User: The target is a terminase from Bacillota: MSKMSKETKIKRRLKELTTIYSKLPEKKRSIAEPLIKNAAFMEVELEELRVIIAQNGASEEYKNGENQYGRKASADLQSYNSLLKSYNMVNSRLEAMLPPEEETDELTAFLEGNE

The starting design is a 94-residue minibinder: SKFNLSPFLFMLDYSASDFDDDDNFKKFSNLMIHAPIIIEKELKENMSREDLEKALKLAKKEYKKKKIKGPGASAWKLQTYKYIIEAAEKLLAQ

Backbone model:
């Protein structure tokens, strides 16, 4: 059971991305605007597909004759992988507009640093 | 390493070129889909109660610090922290 509708999740994510990219000059902001709209939508869709795939499995049976069965990637997994590749293209353009972040965090250090 | 969560942490440096390699793409796709299960298993199998409490404290601290979530890797990093928080809370309640 979700606490938040899909539409609300998309609007919230779009607001977050808009804030990040608001510091860019006007011309670059205009280029980023359609990309962040697409990214917000795609991220929420990918999250919902991950839940569905995790619940139902990554493959599905199909019948190719009487008492003959095979398995292939589910329609949901195929949709997810196609969307993920599209999202990666959008995300790559968005990341290129921002300077790289160089942040050390304590959780990562803890998880990596215990020899 | 003490904890086998490095694949999730390395996915935080994800870039477009990682998806040009089918093996990397399949690995990333699988880790994203099954992250809650894999993370809970790794915490359960490899962390003492003290480790879980520390991981939970740090994950909450880092999650709270982020006021602006970037695209891609930033979003995935925060999602990973959320999975760690949820898994650690579940395990500590047992």
């Amino acid at each position: 059971m979700s606490k938040m509708s899909k539409e609300t999740k998309i609007k919230r994510r779009l607001k977050e991305l808009t804030t990040i990219y608001s510091k860019l000059p006007e011309k670059k902001r205009s280029i980023a605007e359609p990309l962040i709209k697409n990214a917000a939508f795609m991220e929420v869709e990918l999250e919902e597909l991950r839940v569905i795939i995790a619940q139902n499995g990554a493959s599905e049976e199909y019948k190719n004759g009487e008492n003959q069965y095979g398995r292939k990637a589910s329609a949901d997994l195929q949709s997810y992988n196609s969307l993920l590749k599209s999202y990666n293209m959008v995300n790559s353009r968005l990341e290129a507009m921002l300077p790289p972040e160089e942040e050390t965090d304590e959780l990562t250090a803890f998880l990596e640093g215990n020899e | 390493s003490k904890f086998n969560l490095s694949p999730f942490l390395f996915m935080l440096d994800y870039s477009a070129s990682d998806f040009d390699d089918d093996d990397n793409f399949k690995k990333f796709s699988n880790l994203m889909i099954h992250a809650p299960i894999i993370i809970e298993k790794e915490l359960k199998e490899n962390m003492s109660r003290e480790d879980l409490e520390k991981a939970l404290k740090l994950a909450k601290k880092e999650y709270k610090k982020k006021k602006i979530k970037g695209p891609g890797a930033s979003a995935w990093k925060l999602q990973t922290y959320k999975y760690i928080i949820e898994a650690a809370e579940k395990l500590l309640a047992q």

Where do they meet?

Model: The binder's second and third helices lie against target residues N81, L84, K85 and N88, while its first, fourth and fifth meet the target's tail, around D105 to E112. All structures and binding outcomes here are computed, not measured. Each variant is compared with the baseline, the best design so far.

User: Binder S29, in helix 3, hydrogen-bonds to target N81. How is predicted binding affected by S29L?

Model: Negatively. Leucine rests against target L77 but cannot make the hydrogen bond, which probably matters more.

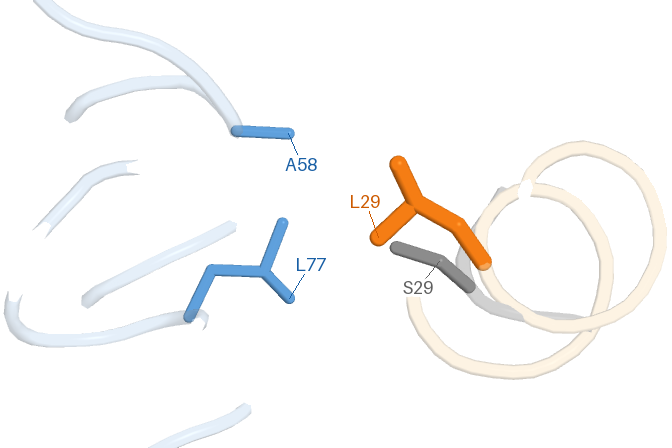
S29L, with the old side chain in gray, the new in orange, and target A58 and L77 in blue. Here and below, any dashes link polar atoms that lie close in one sampled model; the text follows the consensus of the predictions, so the two can differ.

User: Binder E62, in helix 4, sits near the like charges of target D105 and E106 and bonds to E106's backbone. With E62H, is the prediction a gain, a loss or no real change?

Model: No real change. Histidine keeps the backbone bond and touches D105, and removing the repulsion brings no evident benefit.

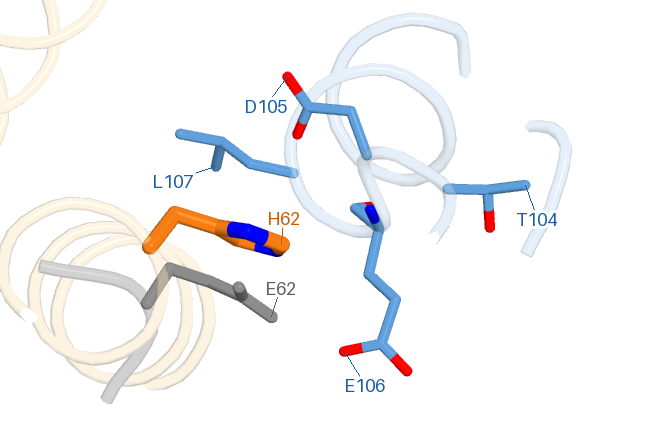
E62H beside target D105 and E106.

User: Binder loop residue M47 grazes target F110 and L111. Which way does computed affinity move with M47L?

Model: It stays put. Leucine only brushes L111, suggesting a peripheral position.

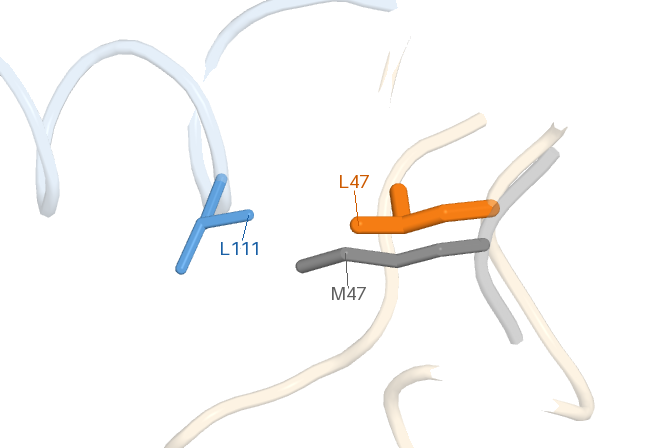
M47L near target L111.

User: Binder F25, in helix 3, lies against target N81, L84 and K85. Is F25W predicted to harm binding?

Model: Yes, it is likely harmful. Tryptophan keeps L84 and K85 but loses N81, and binder F19 loses target L84 and N88. The larger ring may crowd its neighbor.

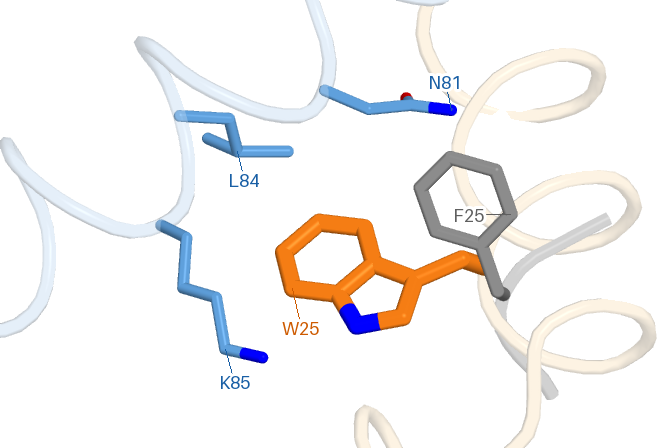
F25W with target N81, L84 and K85.

User: Does F25I, replacing the same ring, give better predicted affinity than the baseline has?

Model: No, about equal. Isoleucine touches target N81 and K85, though not L84. This spot seems to tolerate a smaller hydrophobic side chain better than a larger one.

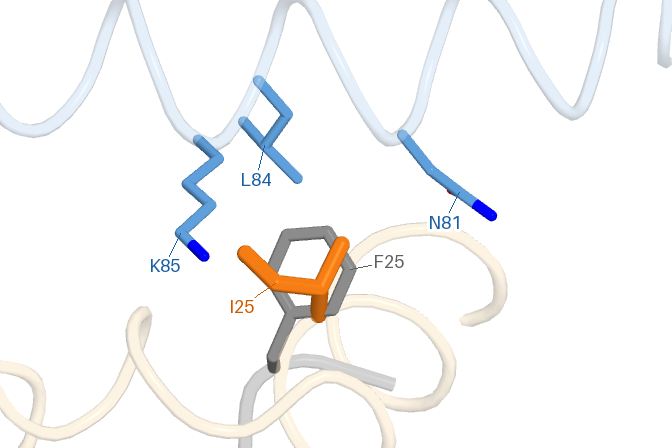
F25I with target N81, L84 and K85.

User: Binder K2, in a loop, has no lasting target contact. How does K2S affect modelled binding?

Model: It doesn't, really. Serine finds no steady partner either, as fits a position outside the interface.

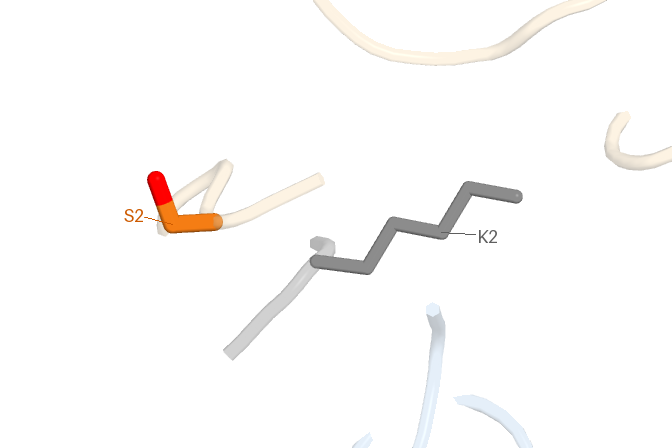
K2S, with no target residue close enough to draw.

User: Binder I84, in helix 5, skims target L107 and L111. Say we introduce I84T: gain, loss or no real change?

Model: A predicted gain, and this variant becomes the baseline. Threonine only grazes L107. Elsewhere, binder F8, F19 and K61 gain packing against target L111, K85 and E106, respectively, while binder G72 loses its bond to target Y87. The benefit may come indirectly, from the helices settling differently.

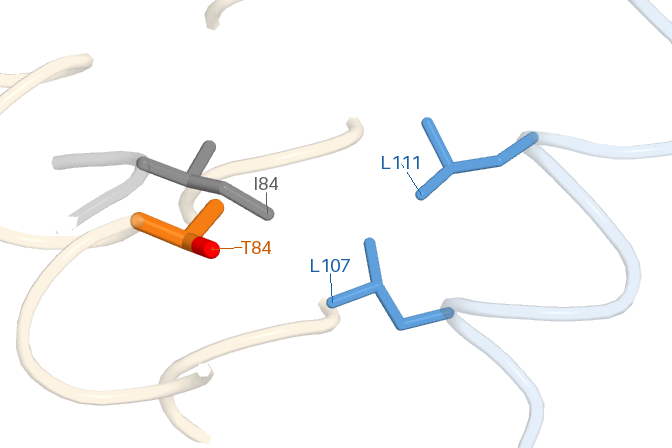
I84T near target L107 and L111.

User: Binder F19, in helix 2, now covers target L84, K85 and N88. Where does predicted affinity go with F19T?

Model: Nowhere, so F19 stays. Threonine loses L84, keeps the other two and hydrogen-bonds to N88, perhaps compensating for the lost packing.

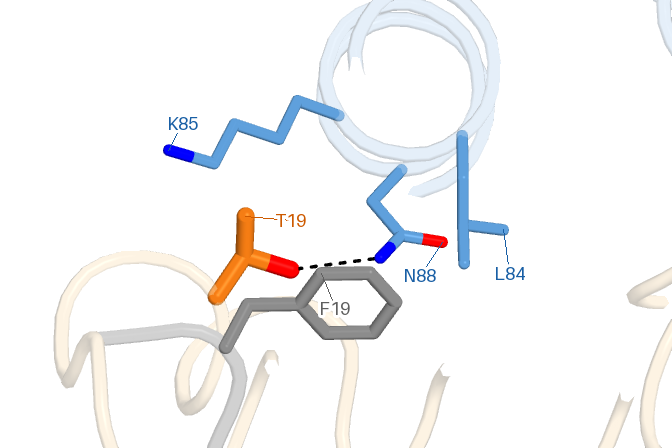
F19T with target L84, K85 and N88.

User: Binder loop residue G70 just reaches target I20. Is G70Q likely to hurt binding?

Model: No, it is predicted to help, and it joins I84T in the baseline. Glutamine only brushes target I20 and E101, so the contacts don't explain the gain.

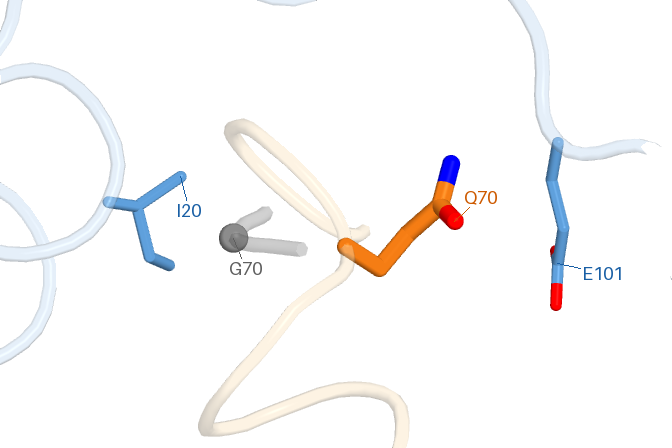
G70Q near target I20 and E101.

User: Binder F19 still touches target L84, K85 and N88. Does F19Y improve on the baseline's affinity?

Model: No, predicted affinity is poorer. Tyrosine retains only N88, and binder A16 loses its backbone bond to that residue. Since threonine is tolerated, the trouble is probably the added length rather than polarity.

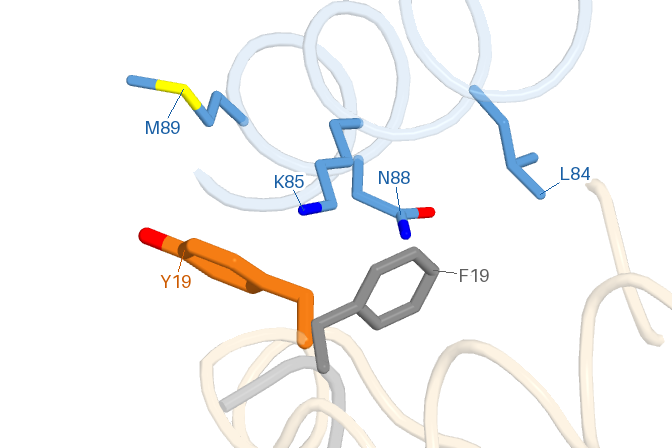
F19Y among target L84, K85, N88 and M89.

User: Binder A55, in helix 4, sits against target F110. How is binding affected by A55R?

Model: Very negatively, by prediction. Arginine still touches F110, but binder F8 loses target L111, and binder I33 loses its backbone bond to target R50. A long, charged side chain probably fits poorly in this snug hydrophobic spot.

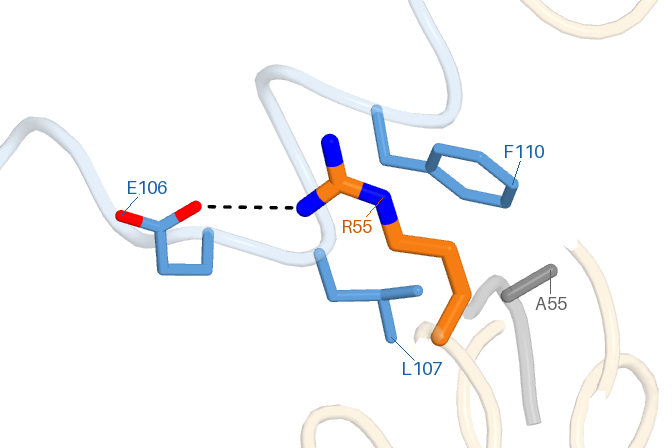
A55R beside target E106, L107 and F110.

User: Binder Q70 lightly touches target I20 and E101. Would Q70W bring a gain, a loss or no real change?

Model: A predicted loss, although tryptophan lies against target E95 and E101. A bulky aromatic ring may suit these acidic surroundings less well than glutamine does.

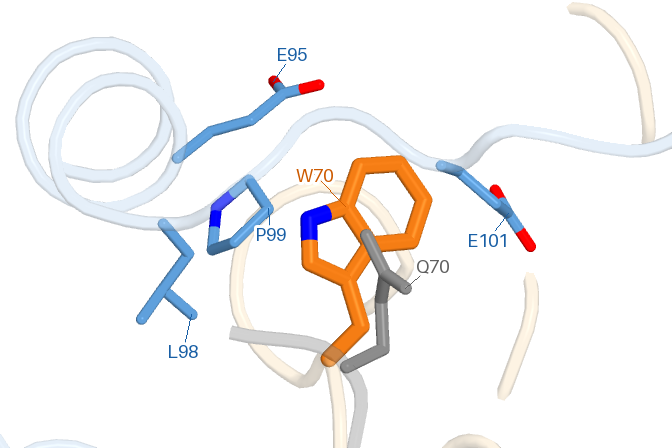
Q70W with target E95, L98, P99 and E101.

User: Binder Y83, in helix 5, hydrogen-bonds to target E47 and R50 and leans on R50. Which way does computed affinity move with Y83W?

Model: Downward. Tryptophan stays against R50 but makes neither bond, suggesting that tyrosine's hydroxyl matters to this charged pair.

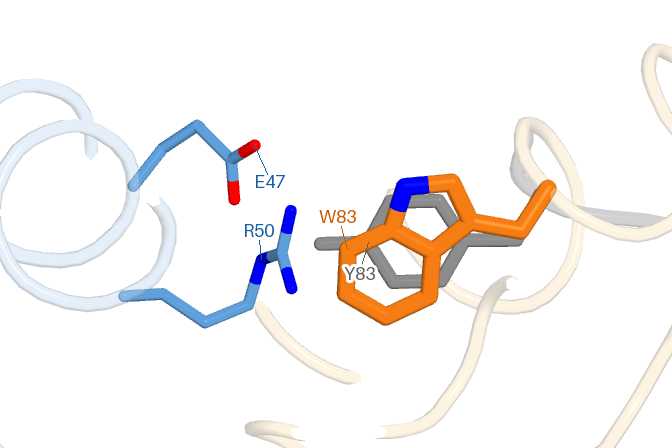
Y83W with target E47 and R50.

User: Back at binder Q70, with its glancing contacts to target I20 and E101, is Q70K expected to harm binding?

Model: Yes, it is likely harmful. Lysine meets E101 without forming a salt bridge, while binder I33, P36 and Y83 each lose an interaction with target R50. Those losses may outweigh any attraction between opposite charges.

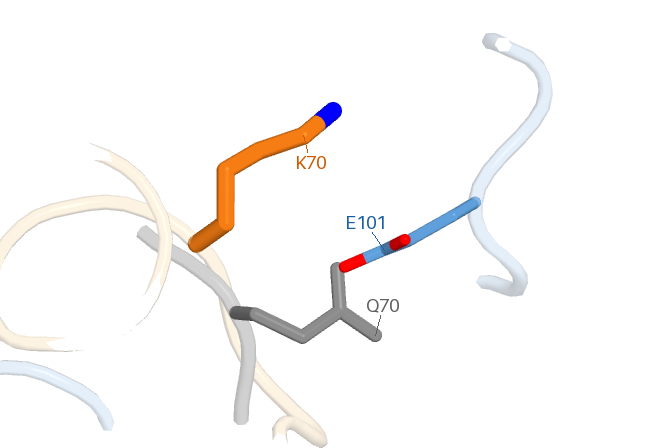
Q70K beside target E101.

User: Binder L58, in helix 4, nestles against target E106, L107 and F110. Does L58I give better modelled affinity than the baseline has?

Model: No, about equal, so L58 stays. Isoleucine keeps the same partners, probably because it is similar in size and just as nonpolar.

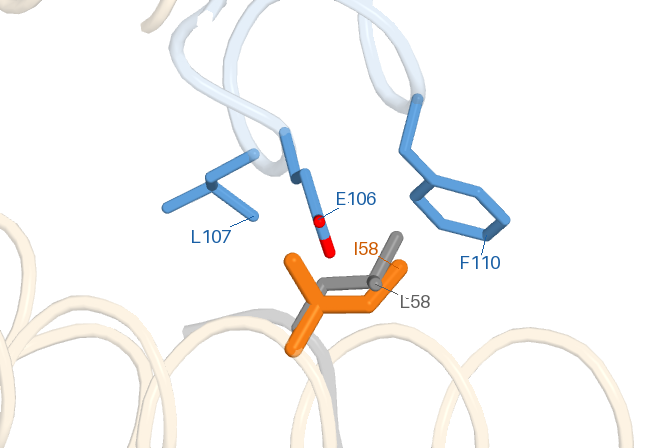
L58I with target E106, L107 and F110.

User: Binder A75, in helix 5, touches target E43 and Y87, and its backbone bonds to Y87. How does A75W affect predicted binding?

Model: Positively, by a large margin, making this the new baseline. Tryptophan keeps those contacts, reaches target L46, E47, Y80 and L84, and hydrogen-bonds to E43's backbone. It appears to fill a pocket between target helices that alanine leaves mostly empty, with its ring NH as a polar anchor.

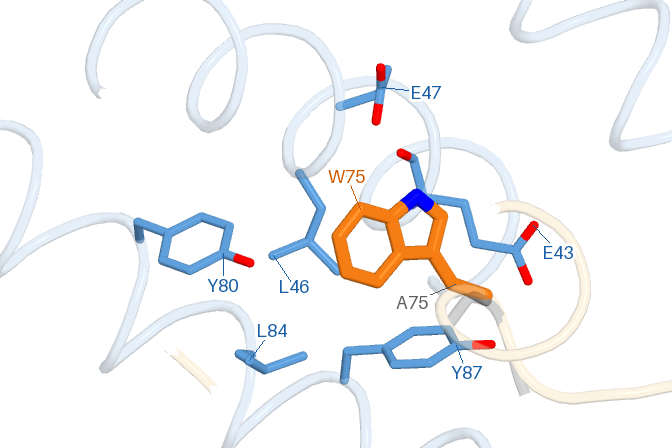
A75W among target E43, L46, E47, Y80, L84 and Y87.

User: Which design is best overall?

Model: The variant carrying I84T, G70Q and A75W, which is predicted to bind far better than the start and has a confidently modelled interface: SKFNLSPFLFMLDYSASDFDDDDNFKKFSNLMIHAPIIIEKELKENMSREDLEKALKLAKKEYKKKKIKQPGASWWKLQTYKYTIEAAEKLLAQ

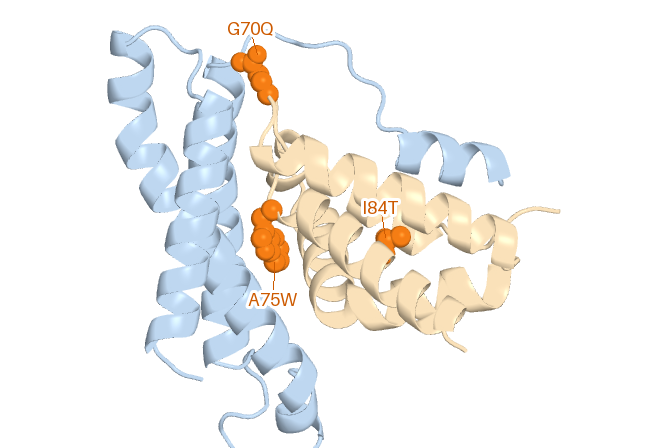
The final complex, with the target in pale blue, the binder in pale orange, and the side chains changed by I84T, G70Q and A75W as orange spheres.

User: What does this target want from a binder?

Model: The predictions favor tryptophan at binder position 75, reaching between target L46, Y80, L84 and Y87. They also favor hydrogen-bonding side chains at binder S29, for target N81, and binder Y83, for target E47 and R50. Glutamine at binder position 70 and threonine at 84 are preferred too, for less clear reasons.

Hydrophobic contacts carry much of the rest. Binder F19 and F25 cover the patch around target L84, with threonine and isoleucine, respectively, tolerated as single replacements. Against target F110, the predictions favor small alanine at binder position 55 and either leucine or isoleucine at 58. They argue against enlarging the binder's rings at 19 and 25, placing arginine at 55, using tryptophan or lysine at 70, and giving up the hydroxyls at 29 and 83.